Designing a minibinder against an Acinetobacter DUF1311 protein

The target was a DUF1311 domain-containing protein from Acinetobacter.

Target sequence: MKKFLISFLVSCPIIAYADYSTYFNKCSDESTGITSEILDCIGLEIDYQDDRLNKAYKKLQQQLTKSEKLKLRDEQRAWIKTRDRNVNQIYKTQDGTRADINGRSLYLELTMKQANKLERRIK

Starting minibinder sequence: MITFLDMLKEEYKKRGEKMPEIAYEEAKKIDKEIGGDIPMESRIEFMFIAKLLIKKVAKKLSQ

Predicted structure:
């Protein structure tokens, strides 16, 4: 059994979980399970994490040489294509409100994790 | 691999609460239904479900 690999990928949820905004934690705590509430919480957190990622990208660029900036740009473009492909796969394989929740949730989680990754690179 | 029970334990821990037996038993039932592995795209959905379960259990115990 490959527990240590699975535990490593899965057992870091507290740190990753702590990287959502306090608003998102409160919004999800107060939810009554209505789909529109869930989608509203996720949508506002997407806006936060998109902004967070953009800020991290700009700040990291300020610390880089011209060639390193081009490499970062190419890495980010490739990451966007991969994120959007994975999210589109959800919409291709699921329907209705389930697809909306899962597709936007995947977008959110991937974007939050990328923001973490870029922030860790900032000196 | 993340089970629903793992997720629910984390939610109780964040709240500083001890998990009641009824919540533990419900989590085991849910894990049996989903196969004990929450897909990455469903983690946020199950986080909402875990938070609702905590509220539902608290209401039941207050009756």
């Amino acid at each position: 059994m490959k527990k240590f690999l699975i535990s490593f990928l899965v057992s870091c949820p507290i740190i990753a979980y702590a990287d959502y905004s306090t608003y998102f934690n409160k919004c999800s705590d107060e939810s009554t399970g209505i789909t529109s509430e869930i989608l509203d919480c996720i949508g506002l957190e997407i806006d936060y994490q998109d902004d967070r990622l953009n800020k991290a990208y700009k700040k990291l660029q300020q610390q880089l040489t011209k060639s390193e900036k081009l490499k970062l740009r190419d890495e980010q473009r490739a990451w966007i294509k991969t994120r959007d492909r994975n999210v589109n796969q959800i919409y291709k394989t699921q329907d209705g409100t389930r697809a909306d929740i899962n597709g936007r949730s995947l977008y959110l989680e991937l974007t939050m994790k990328q923001a973490n990754k870029l922030e860790r690179r900032i000196k | 691999m993340i089970t629903f029970l793992d997720m629910l334990k984390e939610e109780y821990k964040k709240r500083g609460e001890k998990m009641p037996e009824i919540a533990y038993e419900e989590a085991k039932k849910i894990d049996k239904e989903i196969g004990g592995d929450i897909p990455m795209e469903s983690r946020i959905e199950f986080m909402f479900i875990a938070k609702l379960l905590i509220k539902k259990v608290a209401k039941k115990l207050s009756q």

All structures and changes in binding described here were predicted by computer, and none was measured in the lab.

The first variant, E10Q+K14E, changed the binder's first helix, where E10 had no consistent partner and K14 lay against target Y17. The pair was predicted to diminish binding sharply. No reliable binding arrangement emerged, and with a charge removed at one position and reversed at the other, neither mutation could be singled out. The starting design remained the incumbent, the best design so far and the basis for the next variant.

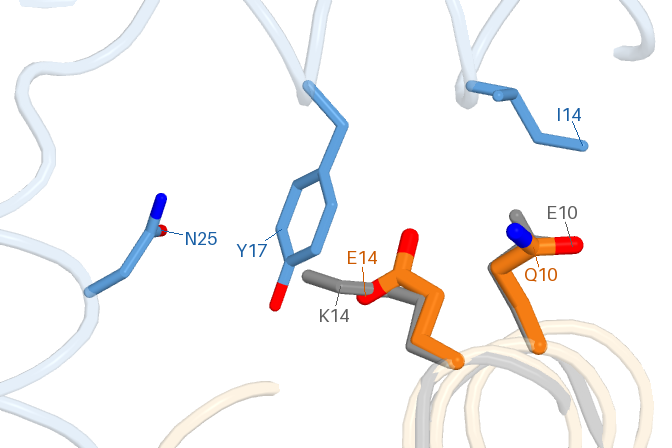
E10Q+K14E is overlaid on the incumbent's pose, with old side chains in gray, new ones in orange, and target I14, Y17 and N25 in blue. Only one of the repeated predictions is pictured each time, with dashes for its possible hydrogen bonds; the discussion ignores those that don't recur across predictions.

M40F+K55A moved to the binder's third helix. M40 rested on target L106, E109 and K113, while K55 hydrogen-bonded to the backbone of target D29 and S31. This variant was expected to reduce affinity greatly, and its placement was uncertain. Alanine has no side chain donor for those bonds, and a rigid ring may have fitted less easily than flexible methionine.

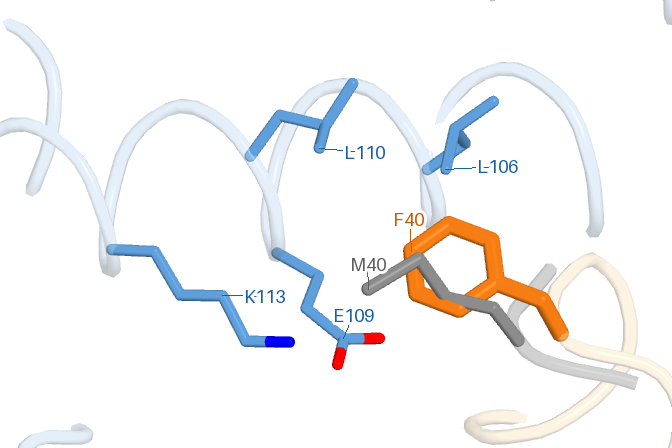
M40F is overlaid on the incumbent's pose beside target L106, E109, L110 and K113.

Next came K14E alone, reversing the charge of the lysine that touched target Y17. It was predicted to diminish binding severely, leaving no dependable complex. K14E was therefore enough to harm the starting design without E10Q, perhaps because lysine's long, positively tipped chain suited the aromatic ring in this arrangement.

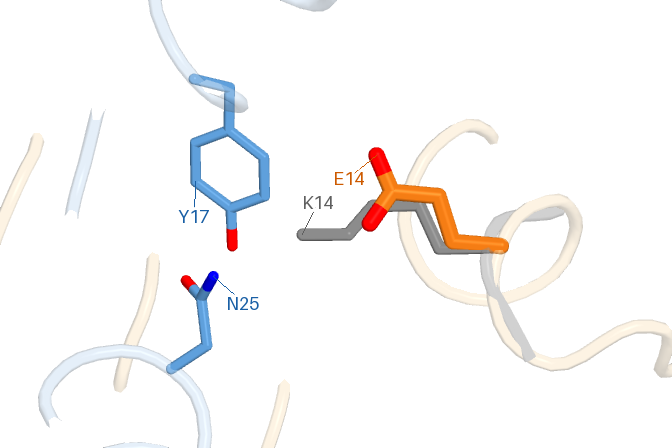
K14E is overlaid on the incumbent's pose near target Y17 and N25.

E10D shortened a first-helix glutamate that had no regular contact with the target. Affinity was expected to stay about the same. The aspartate did gain a hydrogen bond to target Y17, but such a bond may only repay the cost of parting from water. The mutation was not kept.

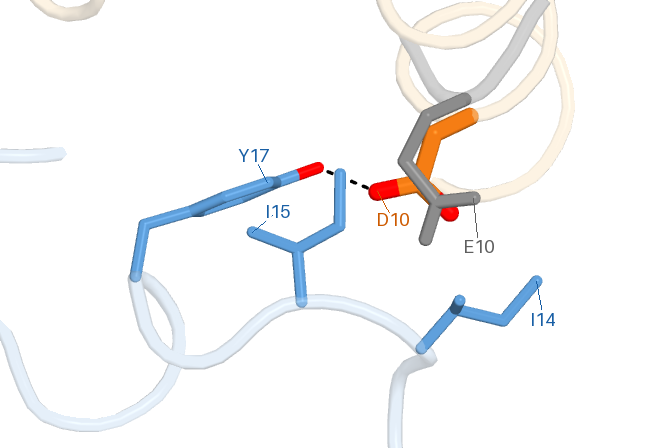
E10D appears with target I14, I15 and Y17.

E41D+L52I altered two third-helix residues. E41 lay against target I90 and N102, and L52 against target T32 and G33. Together the mutations were predicted to diminish binding, and the binder could not be placed with assurance. Aspartate's shorter reach or isoleucine's branching near the backbone could have been responsible.

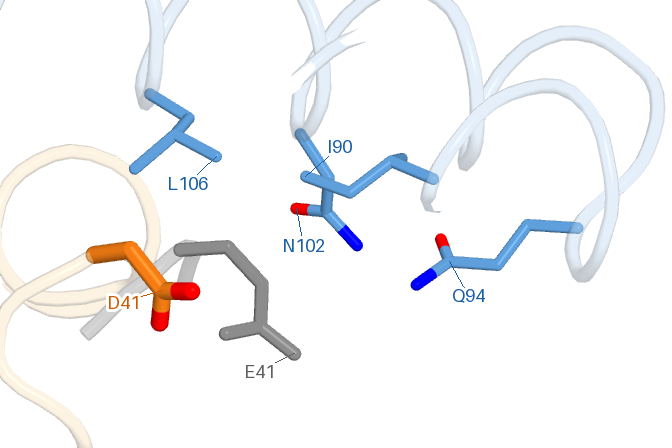
E41D is shown among target I90, Q94, N102 and L106.

E10M+F48Y paired a change at the unengaged binder E10 with one at F48, whose ring sat among target S28, S31, I38 and C41. The combination was expected to reduce affinity substantially. There was no trustworthy structure to inspect, though tyrosine's hydroxyl may have lacked room or a partner. A contribution from the methionine could not be excluded.

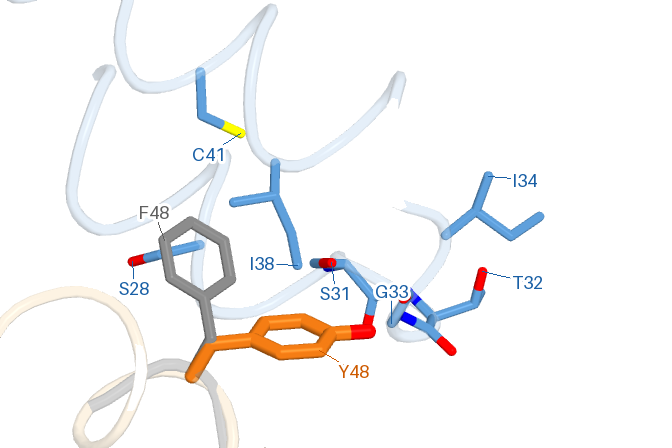
F48Y is overlaid on the incumbent's pose among target residues including S28, S31, I38 and C41.

In R43N+F48S, the same ring was replaced along with binder R43, which formed a salt bridge with target E109 but also sat near the positive target K113. These mutations were predicted to diminish binding steeply, and no clear pose remained. Losing both aromatic packing and a salt bridge probably outweighed any relief from charge repulsion.

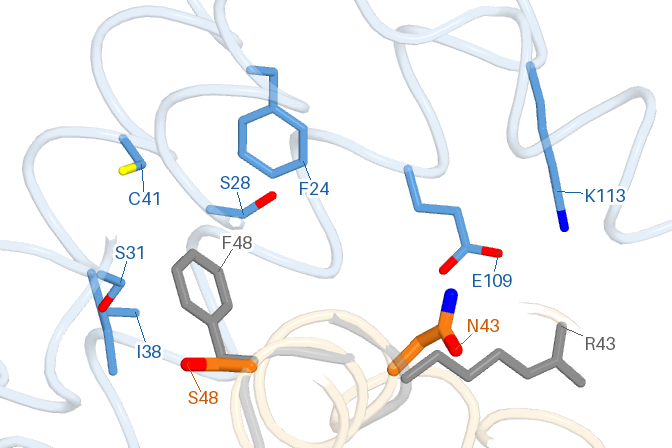
R43N+F48S is overlaid on the incumbent's pose near target residues including F24, I38, C41, E109 and K113.

I44L+E45F changed neighbors in the third helix. I44 touched target I42, S105 and L108, and E45 made a salt bridge with target R98. This variant was predicted to boost binding greatly, and it became the incumbent.

Binder L44 kept target S105 and L108 but exchanged I42 for the target's aromatic Y20 and F24. Binder F45 gave up the salt bridge and settled against target I101. Elsewhere, binder E41 gained a hydrogen bond to target Q94, and binder F48 reached target F24. Leucine branches farther from the backbone than isoleucine, which may have helped it meet the rings, while phenylalanine may have gained more by covering a nonpolar surface than the charge pair had offered. Because the mutations arrived together, the credit belonged to the pair.

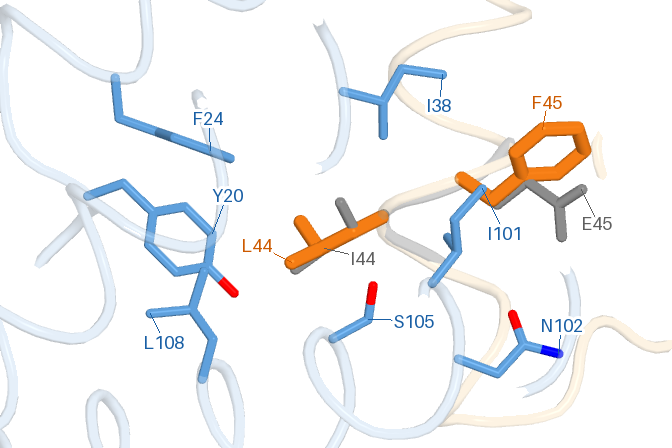
I44L+E45F is shown with target Y20, F24, I38, I101, N102, S105 and L108.

L44S+F45L revisited both positions on the new incumbent, replacing the leucine beside target Y20, F24, S105 and L108 and the ring on target I101. It was expected to reduce affinity by a wide margin. The binder adopted a different pose, in which L45 took over the site L44 had occupied, while S44 and the backbone of L45 hydrogen-bonded to target E109. That rearrangement suggested that the site favored a nonpolar occupant, and that new polar bonds were poor compensation for the original fit.

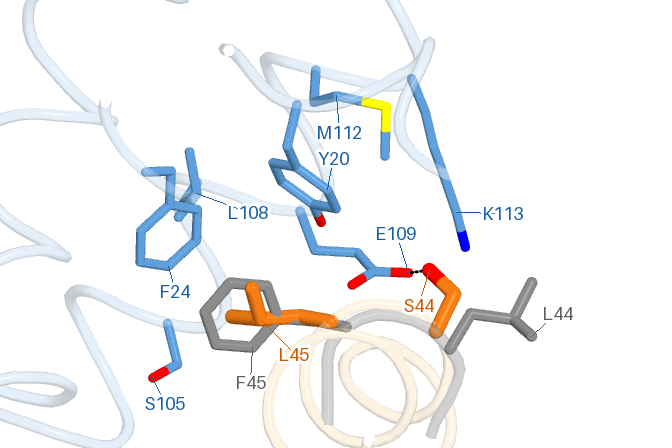
L44S+F45L is shown with the old binder overlaid on the new pose, near target residues including Y20, F24, L108 and E109.

F48W enlarged the binder ring now surrounded by target F24, S28, S31, I38 and C41. The mutation was predicted to diminish binding sharply and gave no convincing complex. Tryptophan's double ring was probably too bulky for the space.

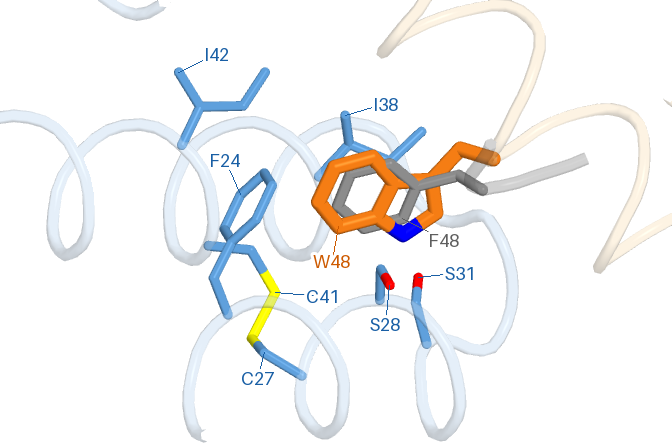
F48W appears among target F24, C27, S28, S31, I38, C41 and I42.

F48Y, this time alone, added just a hydroxyl to the ring in that same pocket. It too was expected to reduce affinity greatly, with the pose unresolved. Burying a hydroxyl without a partner is costly, and the two aromatic replacements together suggested a pocket selective for phenylalanine's size and nonpolar edge.

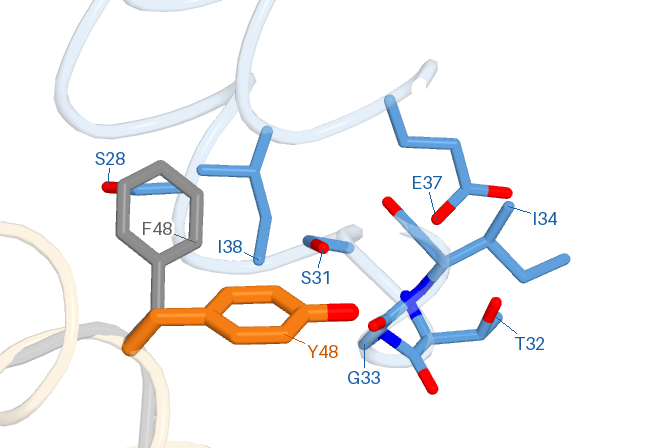
F48Y is overlaid on the incumbent's pose beside target S28, S31, T32, G33, I34, E37 and I38.

E41D+L52M changed the glutamate that now bonded to target Q94 while touching I90 and N102, together with the leucine on target T32. The pair was predicted to diminish binding heavily. The new contacts could not be read reliably, so lost reach at binder position 41 and extra flexibility at 52 were both possible causes.

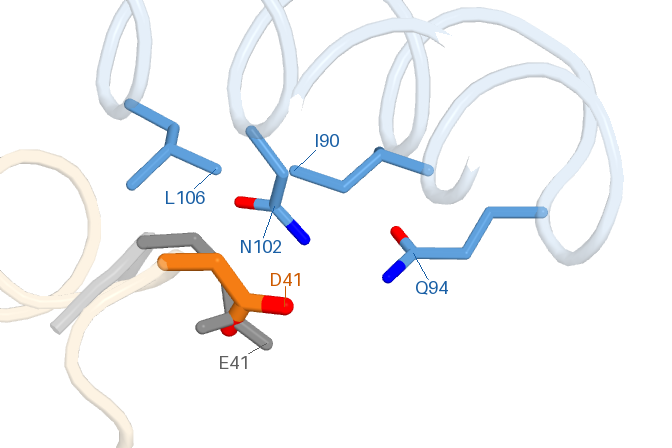
The E41D mutation of this pair is shown with target I90, Q94, N102 and L106.

E41M+K55R replaced the same glutamate and the lysine that bonded to the backbone of target D29 and S31. This variant was expected to reduce affinity. Arginine preserved those backbone bonds, and methionine still lay on target I90 and N102, but the hydrogen bond to target Q94 was gone. That loss was a plausible cause, although the bulkier arginine might also have carried a cost.

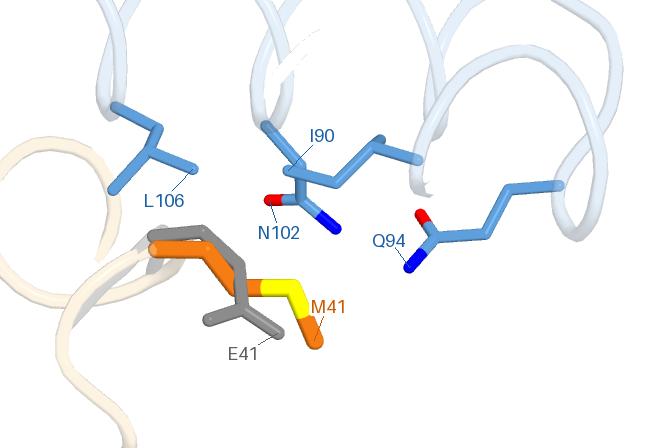
E41M appears beside target I90, Q94, N102 and L106.

E41D by itself removed one carbon from the side chain that met target I90, Q94 and N102. It was predicted to diminish binding severely, and no settled pose was found. The shortening thus sufficed to damage this incumbent without any change at binder L52. Since the charge was unchanged, reach seemed to matter: glutamate offered both the length that aspartate lacked and the polar tip that methionine lacked.

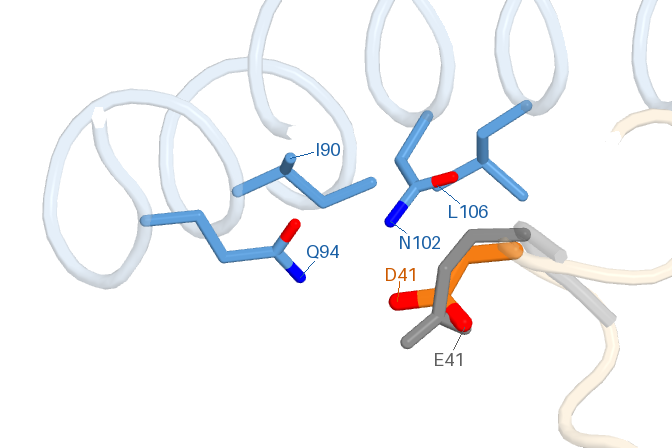
The single mutation E41D is shown among target I90, Q94, N102 and L106.

S42N enlarged a third-helix serine that only grazed target N102. The change was expected to reduce affinity considerably. Asparagine made a hydrogen bond to N102, but binder E41 lost its bond to target Q94, and binder M40 lost touch with target K113. Accommodating the new bond may have pulled its neighbors out of position.

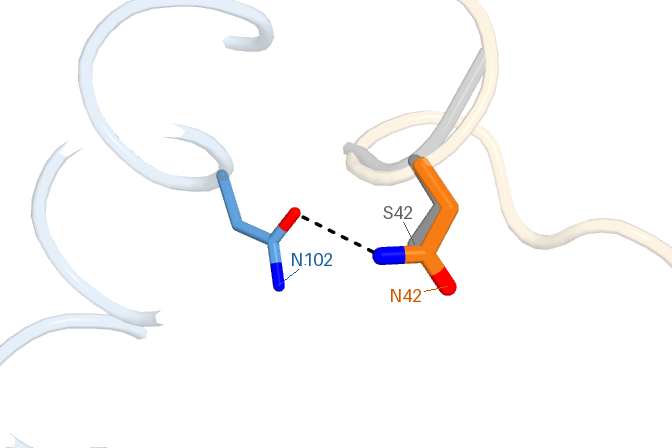
S42N is shown next to target N102.

K14E was then made on the incumbent carrying I44L+E45F, in which binder K14 no longer had a persistent target contact. Here it was predicted to boost binding, and the variant became the new incumbent.

Binder E14 lay against target Y17, binder M7 gained contacts with target I14 and I15, and binder E10 met target P13. The benefit may have come from the first helix settling more closely along this target loop. The same mutation had been very damaging in the starting design, where it replaced a lysine that was touching Y17. The third-helix changes had apparently shifted the interface enough to make that lysine dispensable, so the value of the mutation depended on its background.

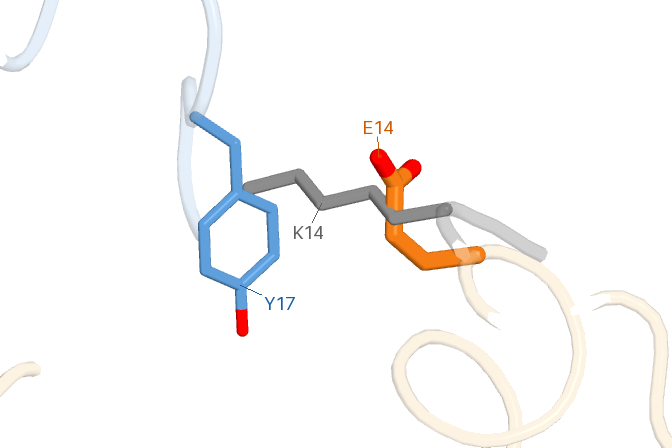
K14E is shown beside target Y17.

K55S shortened the third-helix lysine that hydrogen-bonded to the backbone of target D29 and S31. It was expected to reduce affinity drastically, and the binder's position became uncertain. Serine can donate a hydrogen bond but probably could not span the gap. That reading fitted the earlier variants, in which the long arginine kept these bonds and the pair containing alanine had no clear pose.

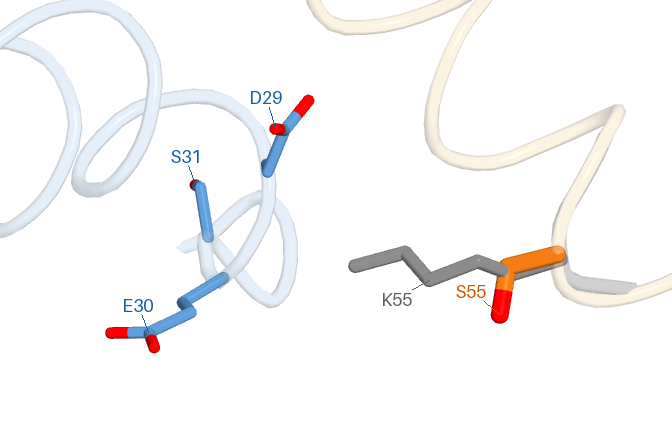
K55S is overlaid on the incumbent's pose near target D29, E30 and S31.

E10R+K51E reversed two binder charges. E10 now touched target P13 and I14 and bonded to the backbone of target I14 and I15. K51 lay against target Y17, S28 and D29, with a hydrogen bond to S28 and a salt bridge to D29. The pair was predicted to diminish binding greatly, with no credible arrangement to examine. A glutamate facing target D29 likely turned attraction into repulsion, though the arginine could also have disturbed the loop contacts.

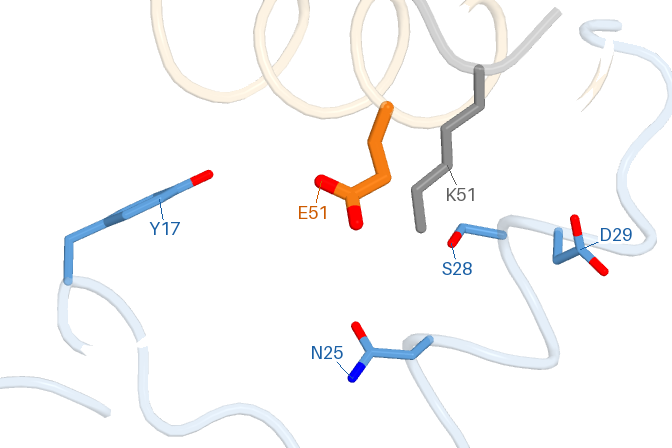
K51E appears with target Y17, N25, S28 and D29.

E10Q neutralized the binder glutamate lying along target P13, I14 and I15. It was expected to leave affinity essentially unchanged. Glutamine kept both the packing and the backbone hydrogen bonds, suggesting that the negative charge was not essential there. The incumbent stayed in place.

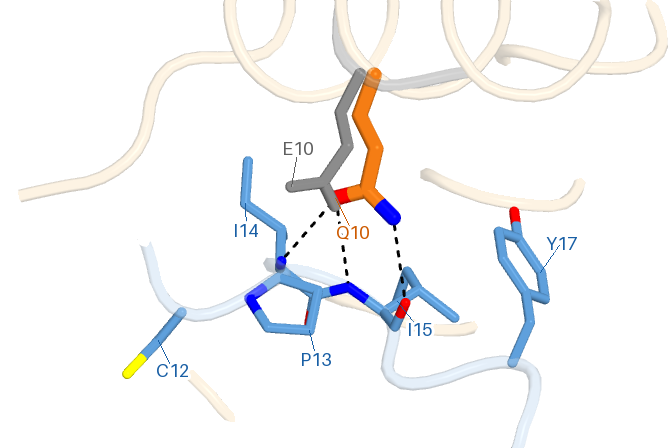
E10Q is shown with target C12, P13, I14, I15 and Y17.

The best design overall carried K14E+I44L+E45F, a combination expected to enhance affinity greatly over the start, and its interface was predicted with confidence.

Final minibinder sequence: MITFLDMLKEEYKERGEKMPEIAYEEAKKIDKEIGGDIPMESRLFFMFIAKLLIKKVAKKLSQ

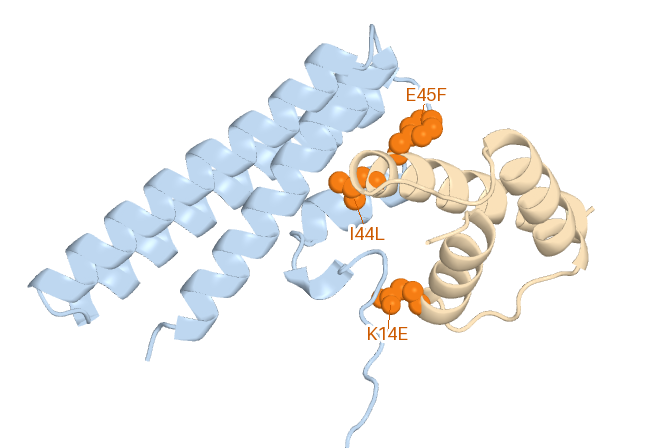
The whole final complex is shown with the target in pale blue, the binder in pale orange, and the side chains changed by K14E+I44L+E45F as orange spheres.

For this target, the predictions favored a closely fitted nonpolar center on the binder's third helix. Leucine at 44 met target Y20, F24 and L108, and phenylalanine at 45 covered target I38 and I101, although these two positions were only ever changed together. Phenylalanine at 48 filled the pocket around target F24, I38 and C41. Around that center, the predictions favored long polar side chains: glutamate at 41 reaching target Q94, lysine at 55 reaching the backbone of target D29 and S31, and, on less direct evidence, lysine at 51 pairing with target D29. On the first helix, glutamate at 14 was favored only once L44 and F45 were present, while position 10 accepted either glutamate or glutamine.

The predictions argued against enlarging binder F48 or adding a hydroxyl to it, shortening binder E41 or K55, shrinking the pair at 44 and 45, or replacing the small serine at 42 with asparagine. They also gave no reason to pursue an extra hydrogen bond at the expense of contacts already in place.